Q: What is the target, and how does the starting design sit on it?

A: The target is a bacterial DUF5666 domain-containing protein, and the binder is a 92-residue minibinder. All structures and binding effects here are predictions; no design has been made or tested.

Target: MCLSAQPKGERATIKGEVVDMWCYLEGGDRGAAKKDCATACAKAGNPIAILDANGNLYVAAGLQDHQPGQKLLVSKMSDEVTVTGTLVKKGGVQMIYVDSVR

Starting design: SSRENVRRALREGPPEFRNGPPVVREIIEEVAESRATTARDAREEYYGHIARAEREGVPEEMLDELRAVVAILLLVNLQENRRRAARAAARG

The binder's fourth helix lies against the target's Trp22, Leu25 and Glu26, with Arg40 and Arg43 forming salt bridges to Glu26. Its fifth helix meets the target's Pro47 and the strand residues Val59, Val93 and Met95.

Q: The binder's Leu74 rests against the target's Trp22. What does L74M do?

A: It is predicted to be neutral. Methionine only grazes Trp22, but the binder shifts and its Leu75 reaches the target's Leu25, perhaps compensating. The starting design remains the current lead.

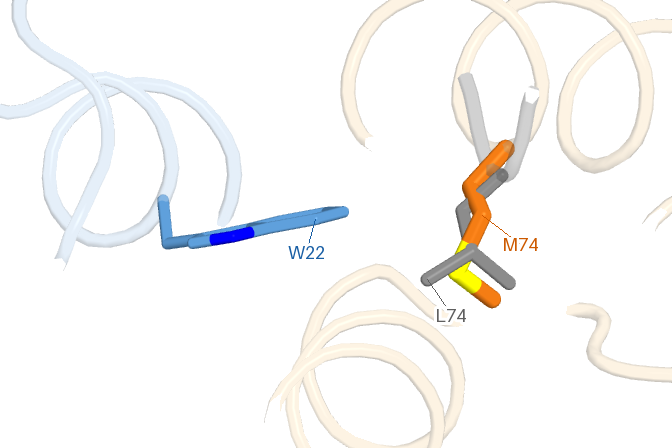
L74M beside the target's Trp22, with the old side chain gray, the new one orange and target residues blue. The close-ups each come from a single predicted structure, whose polar contacts are dashed; the description keeps to bonds found in a majority of the models.

Q: What about A68L, where the binder's alanine just brushes the target's Leu63?

A: This is predicted to strengthen binding greatly, and it becomes the current lead. The binder repositions, and Leu68 settles against the target's Ala61. The larger nonpolar side chain probably fills space that alanine leaves empty.

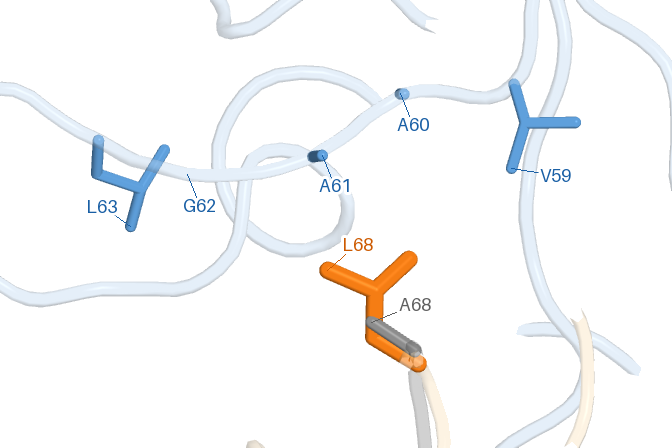
A68L with target residues Val59 through Leu63.

Q: The binder's Glu16, in the second helix, has no consistent target contact. How does E16L fare?

A: Predicted affinity is essentially unchanged, so the current lead stays. Leucine makes no lasting contact either, although the binder's Gln79 now meets the target's Gly92.

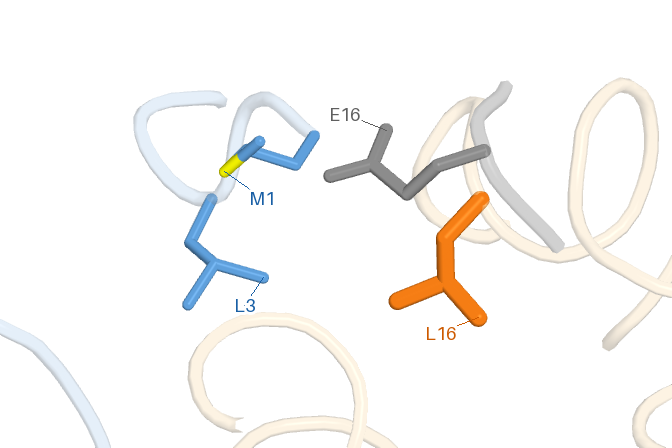
E16L with the target's Met1 and Leu3.

Q: The binder's Tyr47 hydrogen-bonds to the target's Asn46, and Leu68 touches Ala61. What happens with Y47F plus L68A?

A: The candidate scores far below the current lead. Phe47, lacking the hydroxyl, hardly reaches Asn46, and Ala68 loses contact. The binder moves, and its Ile72 leaves the target's Val59. Undoing A68L could explain the drop, so the hydroxyl's value stays uncertain.

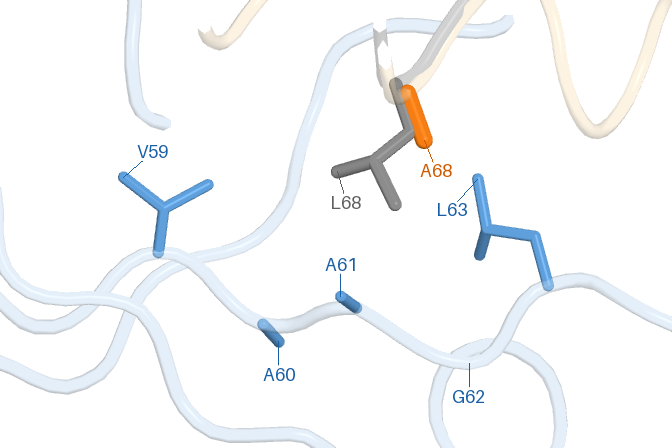
L68A with target residues Val59 through Leu63.

Q: The binder's Tyr46 lies against the target's Trp22 and Pro47 and hydrogen-bonds to the Gly45 backbone. What does Y46L do?

A: It is predicted to be highly damaging. No reliable binding arrangement emerges, so new contacts cannot be described. Leucine may be a poor substitute for a broad, flat ring beside tryptophan.

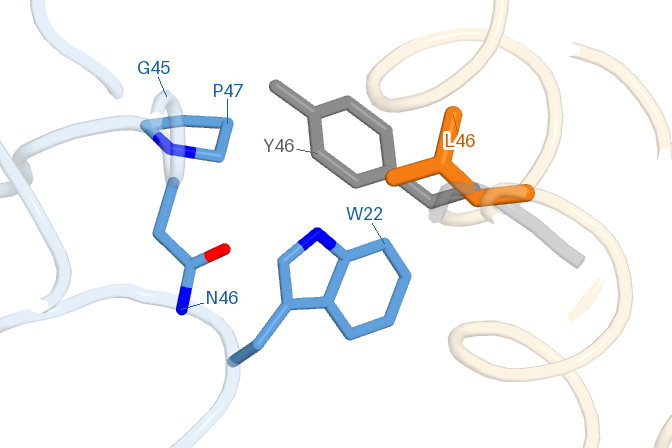
Y46L with the target's Trp22, Gly45, Asn46 and Pro47.

Q: And R43K with A71L? The binder's Arg43 touches the target's Trp22 and pairs with Glu26, while Ala71 skims Met21, Trp22 and Pro47.

A: Predicted affinity is lower. Lys43 keeps arginine's contacts, and Leu71 presses against Trp22, Pro47 and Val59. However, the binder shifts, its Ile72 losing the target's Val59 and its Val76 losing Val93. Leucine may wedge the helix away, though neither mutation is isolated.

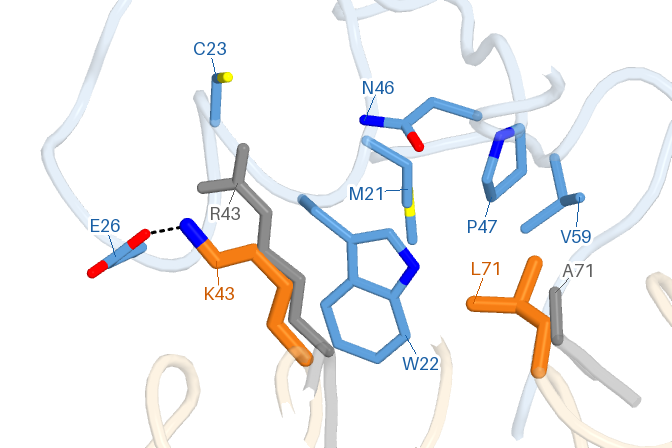
A71L and R43K with target residues including Trp22, Glu26, Pro47 and Val59.

Q: The binder's Pro14 sits in a loop without regular target contact, and Leu68 meets the target's Ala61. What comes of P14G with L68A?

A: The pair is predicted to weaken binding sharply. Gly14 faintly touches the target's Ser4, while Ala68 holds no contact. Losing the leucine is again the likely cause, though a more flexible loop could contribute.

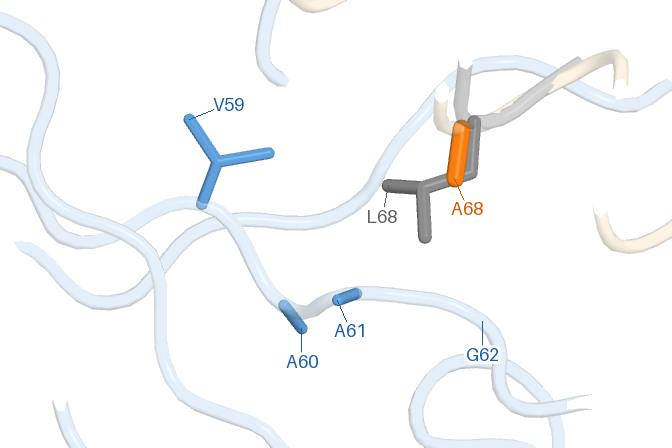
L68A with target residues Val59 through Gly62.

Q: What about A39S with R40L? The binder's Ala39 touches the target's Leu25 and Glu26, and Arg40 also contacts Glu26.

A: This is predicted to be strongly deleterious, and the binder's placement becomes uncertain. Serine puts a polar group beside Leu25, while leucine removes a positive charge beside Glu26. Either or both might be responsible.

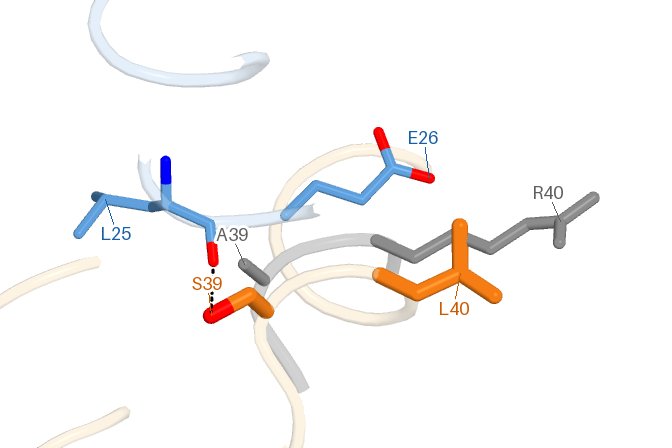
A39S and R40L with the target's Leu25 and Glu26.

Q: The binder's Asp64 touches the target's Pro68, while its Glu80 has no stable contact. How do D64E and E80R fare together?

A: They are predicted to be tolerated, without displacing the current lead. The longer Glu64 forms a salt bridge with the target's Lys71, and Arg80 finds no partner. Exposed salt bridges often add little because water competes for the charges, which may apply here.

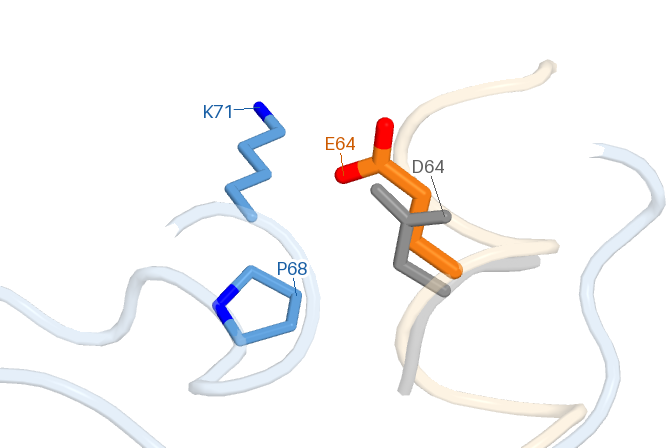
D64E with the target's Pro68 and Lys71.

Q: Suppose D64E, at that same Pro68 contact, comes with L75N, where the binder's leucine rests against the target's Val93?

A: Predicted affinity is much lower. Glu64 again pairs with Lys71, but Asn75 merely grazes the target's Leu25. Since the previous candidate accommodates D64E, the likelier cause is a polar amide facing a hydrophobic patch.

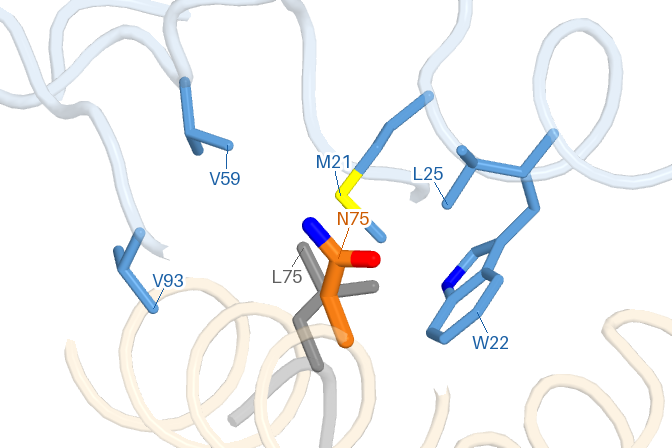
L75N with the target's Met21, Trp22, Leu25, Val59 and Val93.

Q: What does Y46F do, given that the binder's tyrosine contacts the target's Trp22, Pro47 and Gly45 backbone?

A: It scores about level with the current lead, which is kept. Phenylalanine retains Trp22 but gives up the hydrogen bond and the Pro47 contact. Together with Y46L, this suggests the aromatic ring matters more than the hydroxyl.

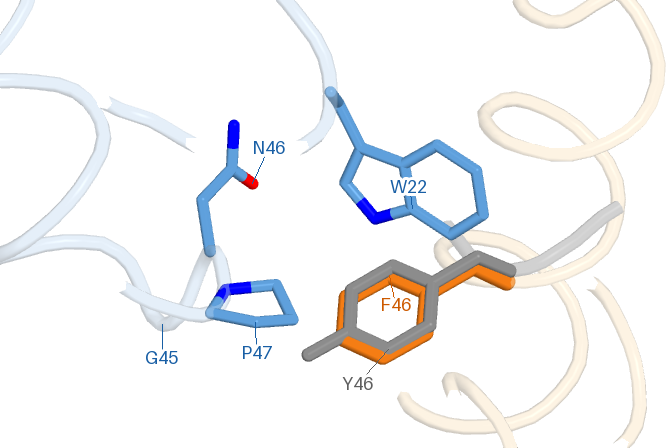
Y46F with the target's Trp22, Gly45, Asn46 and Pro47.

Q: And L68V, replacing the binder's leucine against the target's Ala61?

A: That is predicted to weaken binding. Valine still touches Ala61, but it is shorter and less suited to a helix. With alanine also faring poorly, this position appears to need leucine's reach.

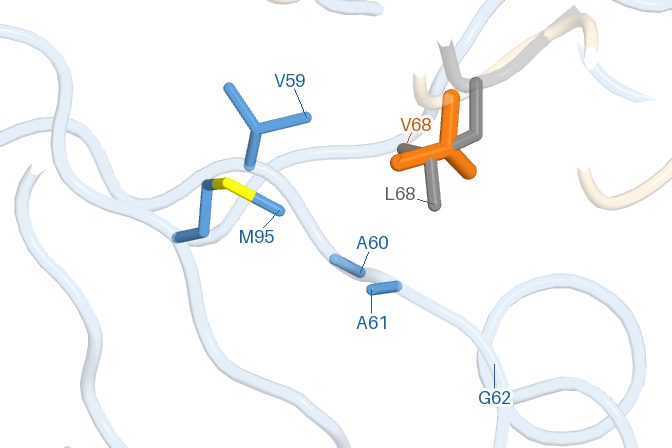
L68V with the target's Val59 through Gly62 and Met95.

Q: How does L75V compare, where the binder's leucine contacts the target's Val93?

A: It scores below the current lead. Valine touches Met21 and Trp22 as well as Val93, so the contacts alone do not explain the loss. Its shape or lower helix preference may be the cost.

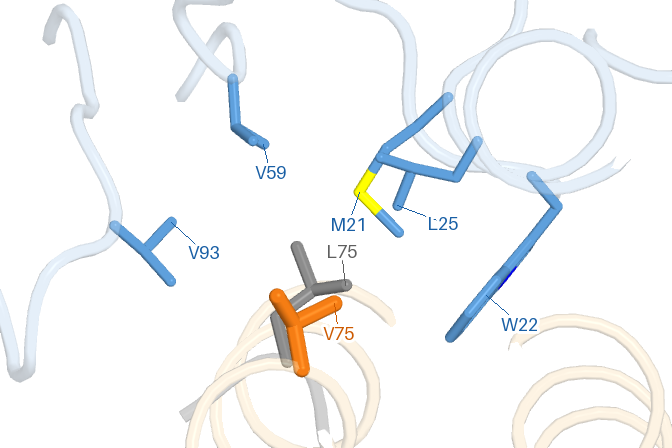
L75V with the target's Met21, Trp22, Leu25, Val59 and Val93.

Q: The binder's Pro15, in the second helix, touches the target's Met1, and its Glu44, in the fourth, has no persistent contact. What about P15I with E44Q?

A: The combination is predicted to be advantageous and becomes the current lead. The binder shifts, yet neither new residue holds a target contact. The effect may be indirect, through helix shape or overall charge, and cannot be assigned to either mutation.

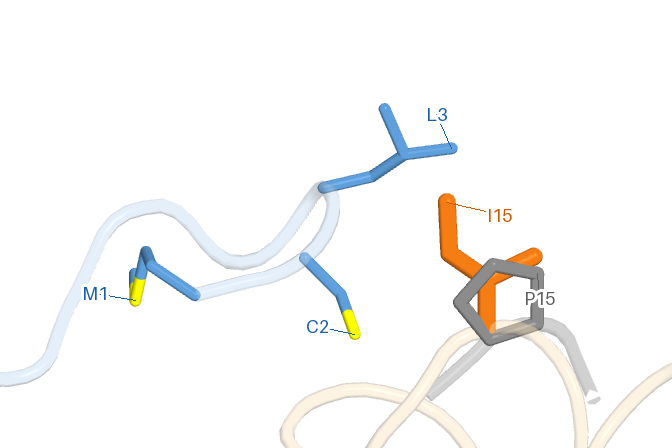
P15I with the target's Met1, Cys2 and Leu3.

Q: What happens with A39V and Q79R? The binder's Ala39 touches the target's Leu25 and Glu26, and Gln79 touches Gly92.

A: Predicted affinity is higher, and both mutations join the current lead. As the binder adjusts, Val39 adds Trp22 to alanine's contacts, while Arg79 keeps Gly92 and hydrogen-bonds to the Gly91 backbone. Extra nonpolar coverage and the new bond may both help, though their shares are unknown.

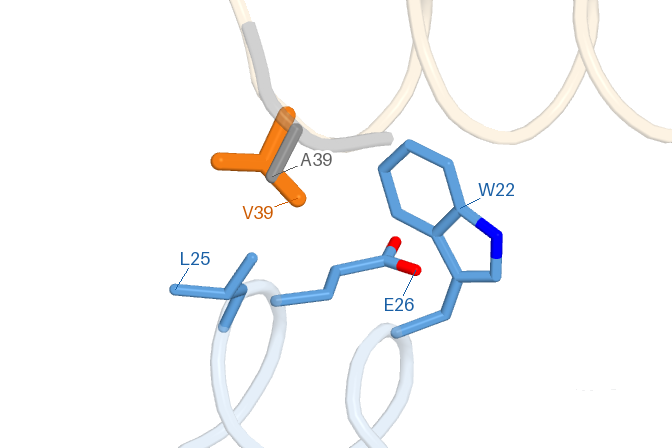
A39V with the target's Trp22, Leu25 and Glu26.

Q: The binder's Leu75 now nestles among the target's Met21, Trp22, Leu25 and Val93, while Glu16 still lacks a partner. What do E16L and L75F do?

A: Together they are predicted to be deleterious. Leu16 stays out of contact, and Phe75 keeps only Leu25 and Val93. The binder shifts, its Ala71 gaining the target's Pro47 as its Tyr46 loses it. E16L alone is predicted to be neutral in an earlier candidate, so the bulky ring probably fits poorly.

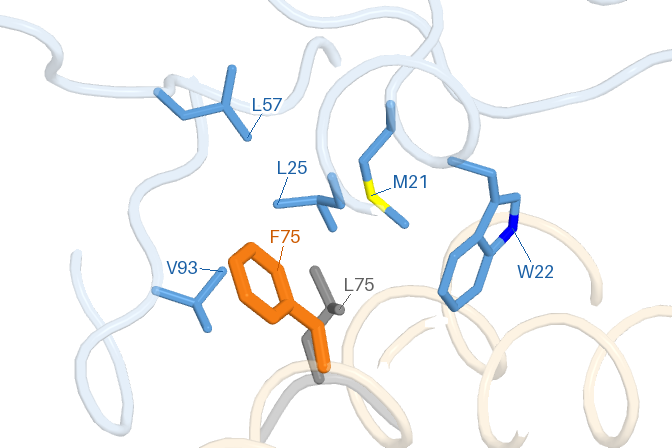
L75F with the target's Met21, Trp22, Leu25, Leu57 and Val93.

Q: Which design is best overall?

A: The one carrying P15I, A39V, E44Q, A68L and Q79R. It scores far above the starting design, with a confidently predicted interface.

Final design: SSRENVRRALREGPIEFRNGPPVVREIIEEVAESRATTVRDARQEYYGHIARAEREGVPEEMLDELRLVVAILLLVNLRENRRRAARAAARG

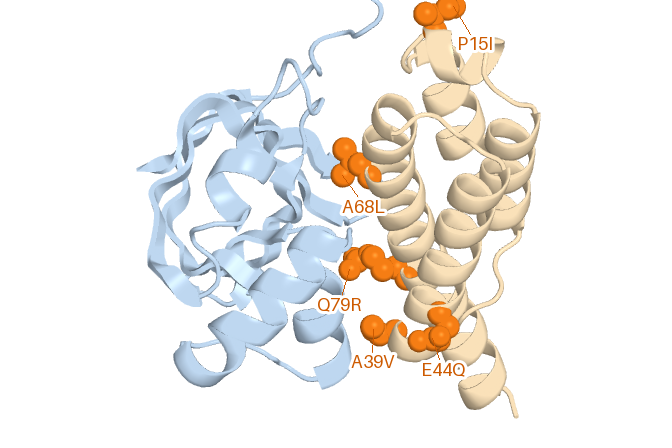
The final complex, with the target pale blue, the binder pale orange and side chains that differ from the start as orange spheres.

Q: What does this target want from a binder?

A: The predictions favor well-fitted nonpolar side chains: an aromatic ring at binder position 46 against the target's Trp22, leucine at 68 against Ala61, and leucine at 75 among Met21, Trp22, Leu25 and Val93. The binder's Ile72 and Val76 extend that coverage across the target's strands.

Around this core, the best design keeps Arg40 and Arg43 paired with the target's Glu26 and Tyr47 bonded to Asn46, and adds Val39 beside Trp22 and Arg79 at the Gly91 loop. None of these is assessed alone.

The predictions disfavor losing the ring at binder position 46, shortening 68, and making 75 polar, smaller or probably bulkier. Enlarging 71, or giving up the nonpolar and positive pair at 39 and 40, also looks risky, on evidence from combined mutations.